User: Which surface of the heme-degrading monooxygenase HmoB does this antibody Fv cover?

Target: MFVTMNRIPVNPEYAALFEQNFRERARLVDRMPGFIRNLVLRPQKPDQPYVVMTFWESEQHFKNWVESPEFKQGHARSGTLPREVFTGHSSLETFEVFTDSAALEATTS

Starting Fv: VH: QVQLVQSGAEVKKPGASVKVSCKAFGYTFTDYSIHWVRQAPGQGLEWVGWIQLSNGITNYAQKFQGRVTMTRDTSISTAYMELSRLRSDDTAVYYCARFDYRIPALDIWGQGTMVTVSS VL: DIQMTQSPSSVSASVGDRVTIACRASESVRTLLNWYQQRPGKAPQLLIYAASKLHSGVPSRFSGSGSGTDFTLTINSLQPEDFATYYCQQTISMTRTFGGGTKLEIK

This is the structural model for those sequences.
């Protein structure tokens, strides 16, 4: 399992506009091969970023998404928010899952 | 109890400066921003600017650029607005209000501070 | 700056009446529009947020509607405490702007 975290620094004065934009965009990633789930995390403190957390069956499935027309379409929509919404550049982090407690519990029955 | 308590009324001459304080009670000060809003006698509400309390970043209405400075002291949960080179048309009640990002709105208002500018 | 225009500037009404107040933005503010009530001699108070959501403790006779550029505040069955000035405010831009206000007076 491969996980991505896109950390998006958002100006708190614009948080509602940012969240509204996410609610209105097409959920194109949900249809991609190897997609497991997507979580959009709201920070608990105003100086912390939003996190878009996406779960994939493999790193290759993620790479196929990034190269897809669906990704380009979603990226173009993000460009419609005013520059002032963001307090800095997004930061993408990627991870390989090395342990999963749900998988460990499922093996004993 | 959640509240904002402002400093008392001020009488100033044209060309002077005024600094209004806004002390917060009953909540985590740095989780919010403070907006300043003024109201001239018999007139409507006019937004002056905001300050983010966690980091001190500000944004001012263009009309006040170069004349207003907003600061805060997180150790005493207090925000400040200083307006310089005062004119008679700066005579107004100045409100501080808490902005809750999650609403989003100005959900708690101070009682207001009357600033009178007269020669 | 986004210009916010309220109409009417004042309205006379009686207890029990239904009153409608309009707010128009010079460009879309989506649903990021708030309404504030200010009673004579008092600080403003939040009434409606996100165009249509009632703030905690606000009576159900108040309602808000609209999106984009055109917004309406409605007060059903007007009460004596509702005689006040009402302001809309957009929160879509970093530079907030208020409408000019609508004064609701006893007829």
């Amino acid at each position: 399992m491969f996980v991505t975290m896109n950390r998006i620094p958002v100006n708190p004065e614009y948080a509602a506009l940012f969240e509204q934009n996410f609610r209105e965009r097409a959920r194109l990633v949900d249809r991609m091969p190897g997609f497991i789930r997507n979580l959009v995390l709201r920070p608990q403190k105003p100086d912390q970023p939003y996190v878009v957390m996406t779960f994939w069956e493999s790193e290759q499935h993620f790479k196929n998404w990034v190269e897809s027309p669906e990704f380009k379409q979603g990226h173009a929509r993000s460009g419609t928010l005013p520059r002032e919404v963001f307090t800095g550049h997004s930061s993408l982090e990627t991870f390989e899952v090395f342990t999963d407690s749900a998988a460990l519990e499922a093996t004993t029955s | 109890q959640v509240q904002l308590v402002q400093s008392g009324a001020e009488v100033k001459k044209p060309g002077a400066s005024v600094k209004v304080s806004c002390k917060a009670f009953g909540y985590t000060f740095t989780d919010y921003s403070i907006h300043w809003v003024r109201q001239a006698p018999g007139q409507g509400l006019e937004w002056v600017g905001w300050i983010q309390l966690s980091n001190g970043i500000t944004n001012y209405a263009q009309k006040f650029q170069g004349r207003v400075t907003m600061t805060r002291d997180t150790s005493i949960s207090t925000a400040y607005m200083e307006l310089s080179r005062l004119r008679s048309d700066d005579t107004a009640v100045y409100y501080c209000a808490r902005f809750d990002y999650r609403i989003p709105a100005l959900d708690i208002w101070g009682q207001g501070t009357m600033v009178t500018v007269s020669s | 700056d986004i210009q916010m225009t309220q109409s009417p500037s004042s309205v006379s009404a009686s207890v029990g009446d239904r009153v409608t107040i309009a707010c128009r933005a010079s460009e879309s503010v989506r649903t990021l529009l708030n309404w504030y009530q200010q009673r004579p001699g008092k600080a403003p108070q939040l009434l409606i947020y996100a165009a249509s959501k009632l703030h905690s403790g606000v009576p159900s006779r108040f309602s808000g509607s609209g999106s984009g550029t055109d917004f309406t505040l409605t007060i059903n069955s007007l009460q004596p405490e509702d005689f006040a000035t009402y302001y809309c405010q957009q929160t879509i831009s970093m530079t907030r702007t208020f409408g000019g206000g609508t004064k609701l007076e006893i007829k």

Advisor: It covers a loop and helix running from Asn11 to Glu24, a second loop around Lys45 and Pro46, and Glu84. Target Glu13 is surrounded by heavy-chain Ser33, His35, Trp50 and Phe99 and light-chain Arg96. Numbering is sequential along each chain, with no antibody scheme applied. Every structure and binding outcome here comes from computation, not experiment.

User: What does heavy-chain Q52I do in CDR-H2?

Advisor: It is predicted to improve binding. Glutamine hydrogen-bonds to target Asn11, whereas isoleucine rests against Pro12 and Glu13. Covering the proline ring and glutamate's carbon stem is probably worth more than that bond. This mutant becomes the working design.

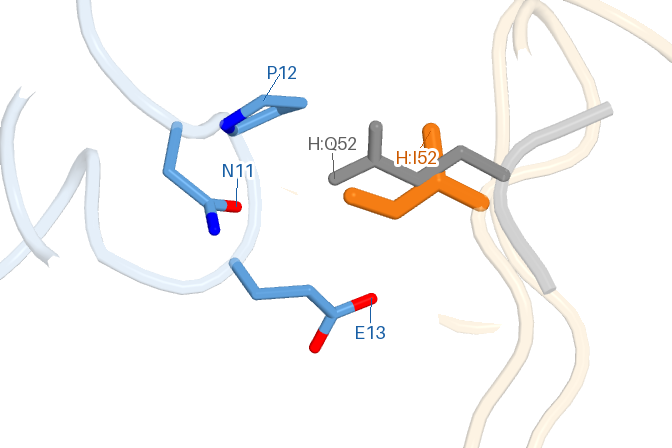
Heavy-chain Q52I beside target Asn11, Pro12 and Glu13, with the old side chain gray, the new one orange and target residues blue. Dashes in these pictures mark polar contacts in a single prediction; the text counts only contacts that most of the models share.

User: What about adding heavy-chain F99Y and D100E with light-chain M94L?

Advisor: Together they are predicted to impair binding, so they are dropped. Heavy-chain Tyr99 still meets target Glu13, position 100 has no stable contact either way, and light-chain Leu94 adds Glu13 to methionine's partners, Tyr14 and Glu84. These contacts do not explain the loss.

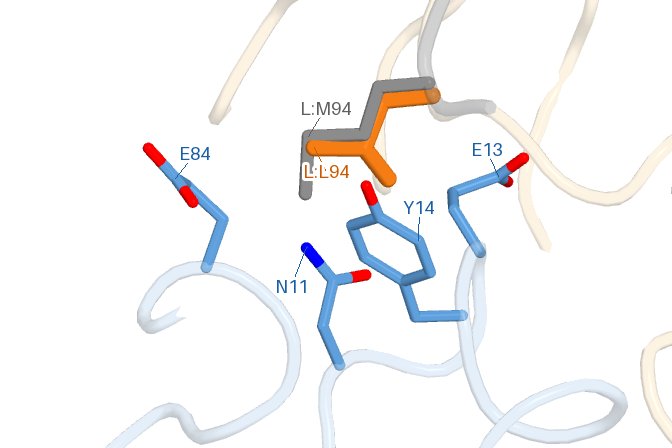
Light-chain M94L beside target Glu13, Tyr14 and Glu84.

User: And heavy-chain F99R and R102K with light-chain L32F?

Advisor: This mutant is predicted to diminish binding and is set aside. Heavy-chain Arg99 gains a salt bridge to target Glu13, heavy-chain Lys102 only grazes the target, as arginine does, and light-chain Phe32 reaches Gln20. However, light-chain Arg30 and Ile92 both lose target Leu17, which may outweigh those gains.

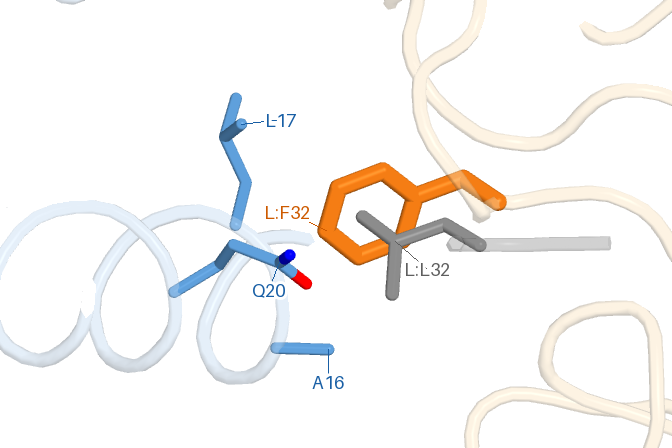
Light-chain L32F beside target Ala16, Leu17 and Gln20.

User: How does heavy-chain I52L fare with light-chain R30M and R96K?

Advisor: The combination is predicted to impair binding severely and is discarded. No reliable bound structure emerges. In the working design, light-chain Arg30 and Arg96 form salt bridges with target Glu24 and Glu13, respectively. Methionine lacks the charge and lysine offers fewer hydrogen bonds, though reshaping heavy-chain Ile52 could also contribute.

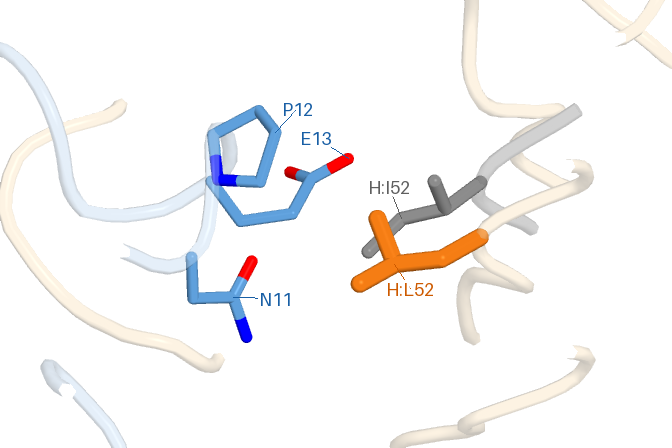
Heavy-chain I52L near target Asn11, Pro12 and Glu13.

User: What does light-chain L32F do alone?

Advisor: This CDR-L1 substitution is predicted to boost binding and joins the working design. Phenylalanine keeps leucine's contacts with target Ala16 and Leu17 and extends to Gln20, which also gains a hydrogen bond from light-chain Arg30. The broad ring seems to cover the helix better. The earlier loss therefore probably involves its companions, heavy-chain F99R or R102K.

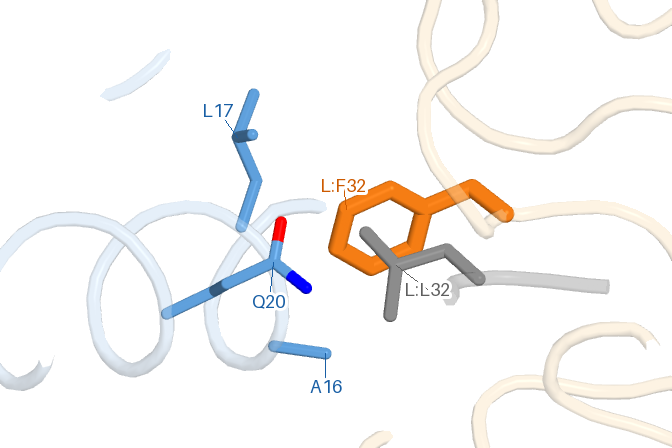
Light-chain L32F with target Ala16, Leu17 and Gln20.

User: What happens with heavy-chain I57K, R102Y and I103K?

Advisor: They are predicted to improve binding, and all three are carried forward. In CDR-H3, heavy-chain Arg102 sits near target Arg42, positive beside positive, whereas tyrosine lies against both Arg42 and Ala15. Relieving that repulsion is a plausible cause, since heavy-chain positions 57 and 103 make no lasting contact before or after, but no substitution is isolated.

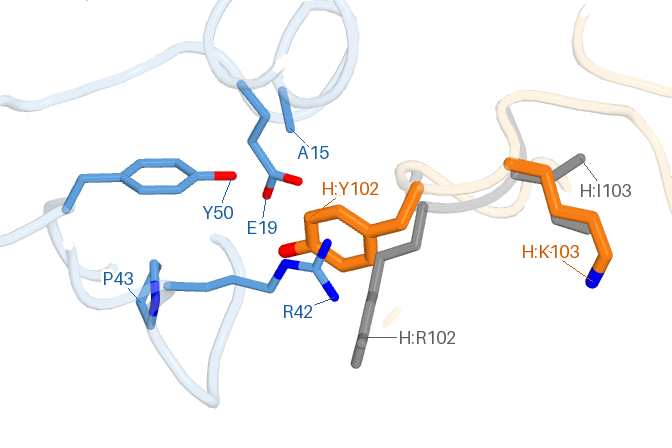
Heavy-chain R102Y and I103K near target Ala15, Glu19 and Arg42.

User: How about heavy-chain Y101N with light-chain F32M and R96I?

Advisor: These are predicted to diminish binding sharply and are left out. The mutant cannot be placed reliably on the target. It gives up one ring against target Pro12, Glu13 and Pro46, another against the helix, and the salt bridge to Glu13. Any of these losses could matter.

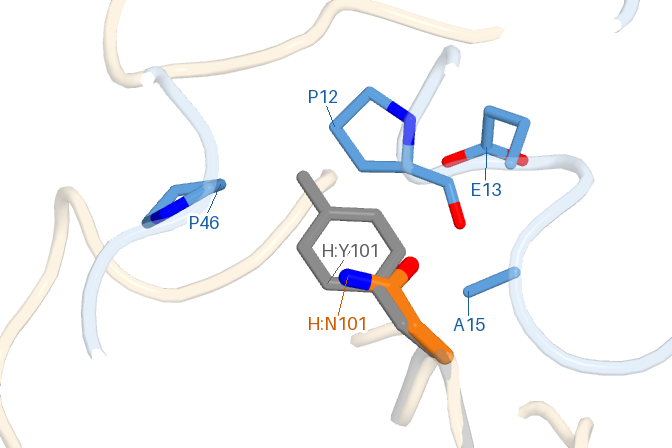
Heavy-chain Y101N beside target Pro12, Glu13 and Pro46.

User: And heavy-chain Y101Q by itself?

Advisor: It is predicted to impair binding, so tyrosine stays. Glutamine keeps target Pro12 and picks up Ala15, but loses Glu13 and Pro46. A flexible polar side chain probably cannot span the two loops as an aromatic ring does.

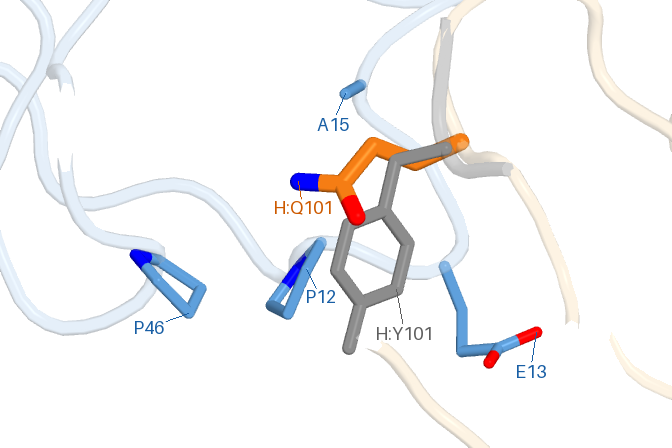
Heavy-chain Y101Q among target Pro12, Glu13, Ala15 and Pro46.

User: What follows from heavy-chain S33K, Y101W and Y102D?

Advisor: This set is predicted to impair binding greatly and is rejected. With no dependable complex, the reasons are conjecture: lysine replaces a small hydrogen-bond partner of target Glu13, tryptophan adds bulk by the prolines, and aspartate removes the ring against Ala15 and Arg42.

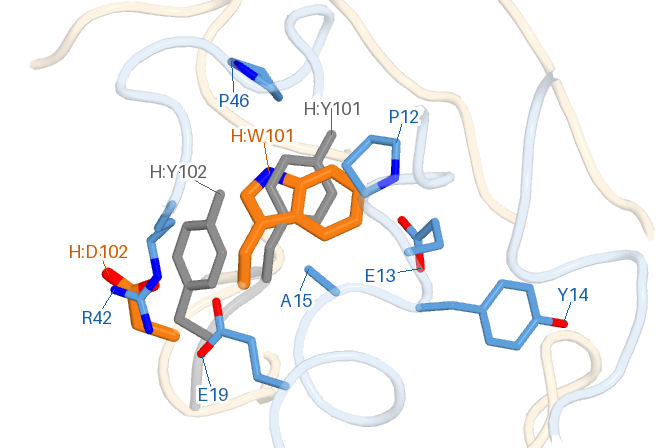
Heavy-chain Y101W and Y102D laid onto the working design's pose, near target Pro12, Ala15, Arg42 and Pro46.

User: What about only heavy-chain S33K, in CDR-H1?

Advisor: Even alone, it is predicted to diminish binding drastically, so serine is retained. Again the Fv has no trustworthy placement. Lysine might seem a natural partner for target Glu13, but serine hydrogen-bonds to it in crowded surroundings, where a long side chain probably cannot fit.

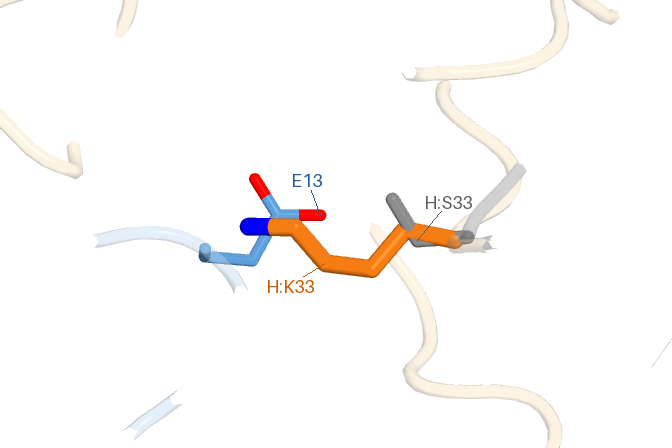
Heavy-chain S33K laid onto the working design's pose, beside target Glu13.

User: What does light-chain I92F do in CDR-L3?

Advisor: Predicted binding is essentially unchanged, and isoleucine stays. Either residue touches target Leu17. Light-chain Arg30 and Thr31 gain hydrogen bonds to target Gln20 while the salt bridge to Glu24 disappears, perhaps an even trade.

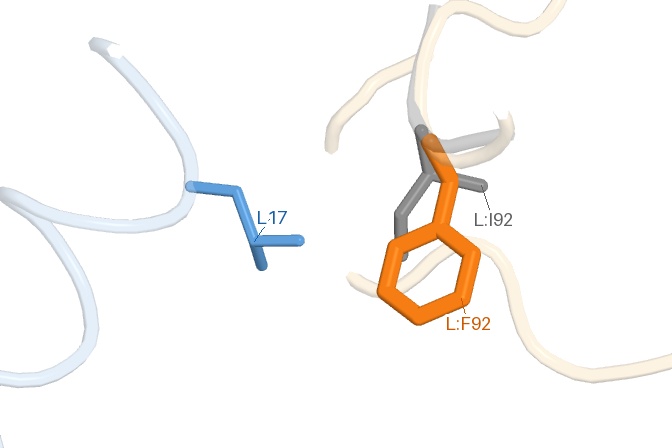
Light-chain I92F beside target Leu17.

User: And heavy-chain Y101I with light-chain R30F and R96K?

Advisor: The trio is predicted to impair binding heavily and is not adopted. No credible bound arrangement is found. It removes the ring between the target's prolines and both arginines that pair with Glu24 and Glu13, so the blame cannot be apportioned.

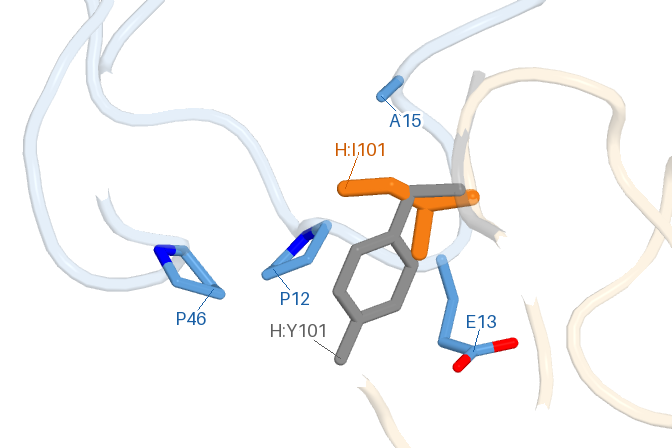
Heavy-chain Y101I near target Pro12, Glu13 and Pro46.

User: How does light-chain R30K compare?

Advisor: It is predicted to leave binding about level, so the working design keeps arginine. Lysine preserves the salt bridge to target Glu24 but lets go of Leu17, suggesting that this particular nonpolar contact adds little.

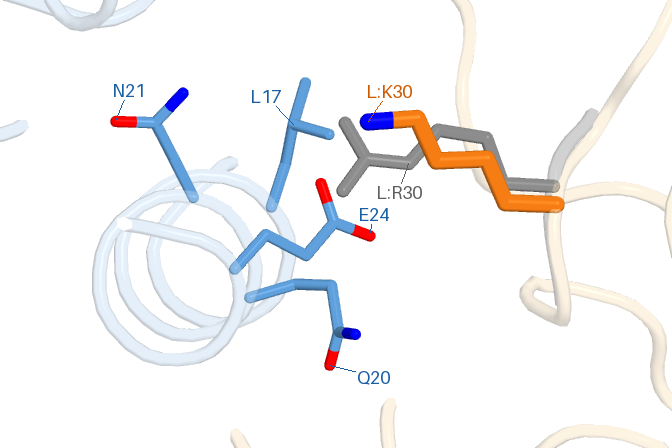
Light-chain R30K beside target Leu17, Gln20 and Glu24.

User: What about heavy-chain K57F and F99R with light-chain M94L?

Advisor: They are predicted to diminish binding steeply, and none is kept. Heavy-chain position 57 still has no settled contact, and light-chain Leu94 preserves methionine's contacts with target Tyr14 and Glu84. Heavy-chain Arg99 adds a salt bridge and a backbone hydrogen bond to target Glu13, while heavy-chain His35 loses its packing there. Arginine may disturb that cluster, but the contacts hardly explain so large a loss.

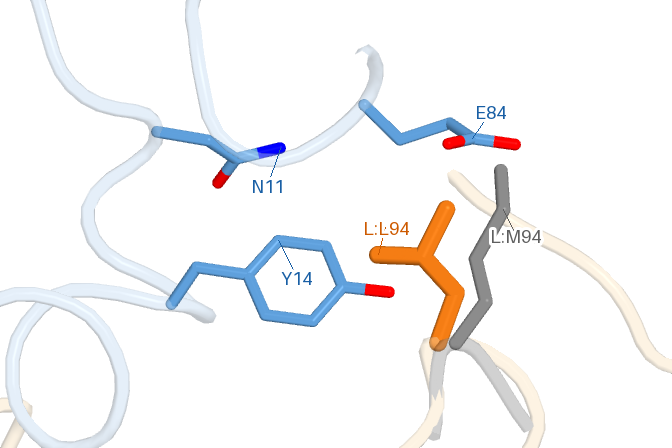
Light-chain M94L near target Asn11, Tyr14 and Glu84.

User: What is the effect of heavy-chain Y102W?

Advisor: Tryptophan is predicted to impair binding, so tyrosine remains. The larger ring holds target Arg42 but loses Ala15, and a new contact between heavy-chain Asn55 and target Asp47 apparently fails to compensate. Tyrosine seems better sized to meet both partners.

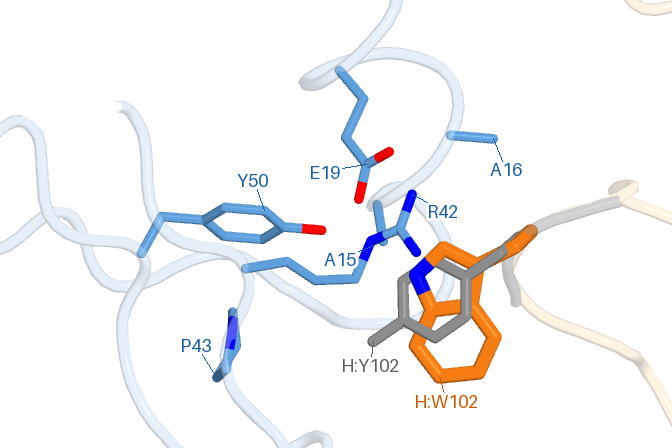
Heavy-chain Y102W near target Ala15, Glu19 and Arg42.

User: And heavy-chain Y101L?

Advisor: This substitution is predicted to diminish binding and is passed over. Leucine reaches target Pro12 and Pro46 but, like glutamine, misses Glu13. Hydrophobicity alone appears insufficient, and tyrosine's length and flat face may be what lets it meet all three.

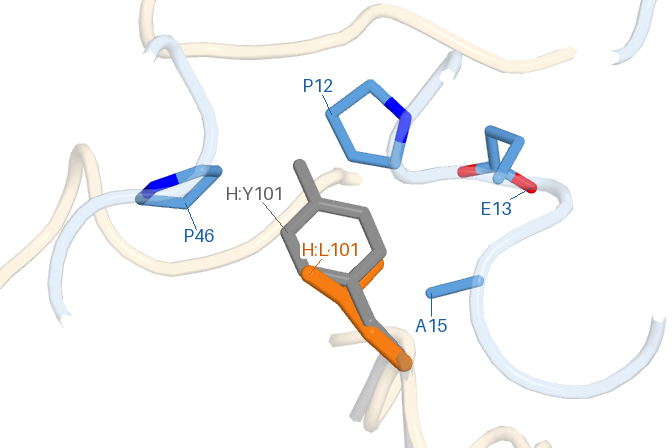
Heavy-chain Y101L beside target Pro12, Glu13 and Pro46.

User: What about light-chain K53T, in CDR-L2?

Advisor: No appreciable change in binding is predicted, and lysine stays. Neither side chain consistently reaches the target, which likely explains the indifference.

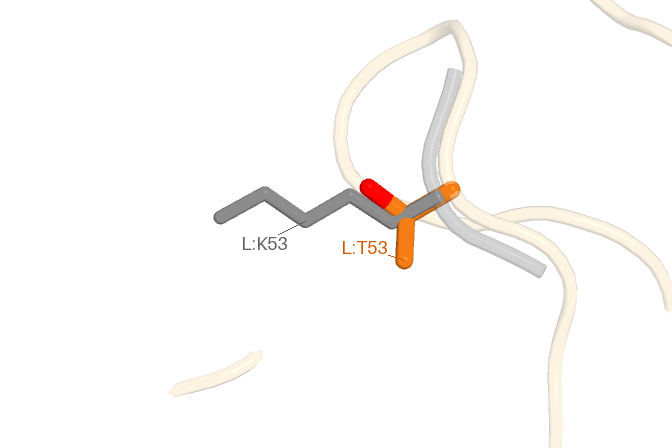
Light-chain K53T, with no target residue close enough to draw.

User: Which design comes out best overall?

Advisor: The working design with heavy-chain Q52I, I57K, R102Y and I103K and light-chain L32F. Together these are predicted to boost binding greatly over the start, with a confidently modelled interface.

Final Fv: VH: QVQLVQSGAEVKKPGASVKVSCKAFGYTFTDYSIHWVRQAPGQGLEWVGWIILSNGKTNYAQKFQGRVTMTRDTSISTAYMELSRLRSDDTAVYYCARFDYYKPALDIWGQGTMVTVSS VL: DIQMTQSPSSVSASVGDRVTIACRASESVRTFLNWYQQRPGKAPQLLIYAASKLHSGVPSRFSGSGSGTDFTLTINSLQPEDFATYYCQQTISMTRTFGGGTKLEIK

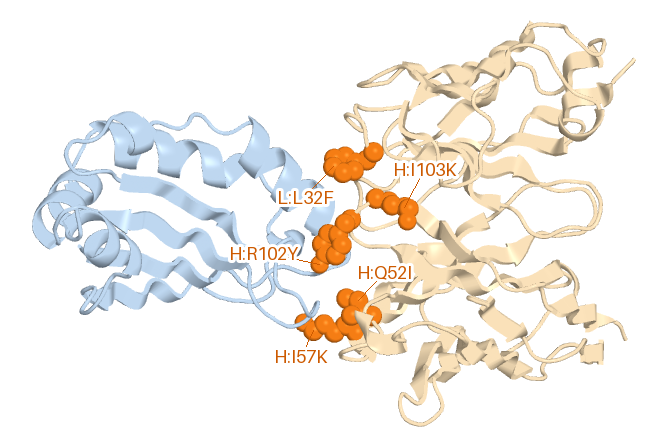
The whole final complex, with the target pale blue, the binder pale orange and side chains that differ from the start as orange spheres.

User: So what does this target want from a binder?

Advisor: The predictions favor a close-fitting enclosure for target Glu13: hydrogen bonds from heavy-chain Ser33 and His35, aromatic walls from heavy-chain Trp50 and Phe99, and a salt bridge from light-chain Arg96.

Around it, they favor nonpolar and aromatic coverage. Heavy-chain Ile52 covers target Pro12, heavy-chain Tyr101 spans Pro12, Glu13 and Pro46, heavy-chain Tyr102 meets Ala15 and Arg42, and light-chain Phe32 lies along the helix. Heavy-chain Asp31 pairs with target Lys45, and light-chain Met94 rests on Tyr14 and Glu84, though neither is varied alone. There is latitude at light-chain position 30 for arginine or lysine, and at light-chain position 92 for isoleucine or phenylalanine.

On the heavy chain, the predictions disfavor lysine at 33, glutamine or leucine at 101, and tryptophan at 102. Replacing heavy-chain Phe99, light-chain Met94 or light-chain Arg96 also looks risky, although that evidence comes only from combined substitutions. Overall, they favor preserving the fit around target Glu13 over crowding more positive charge against it.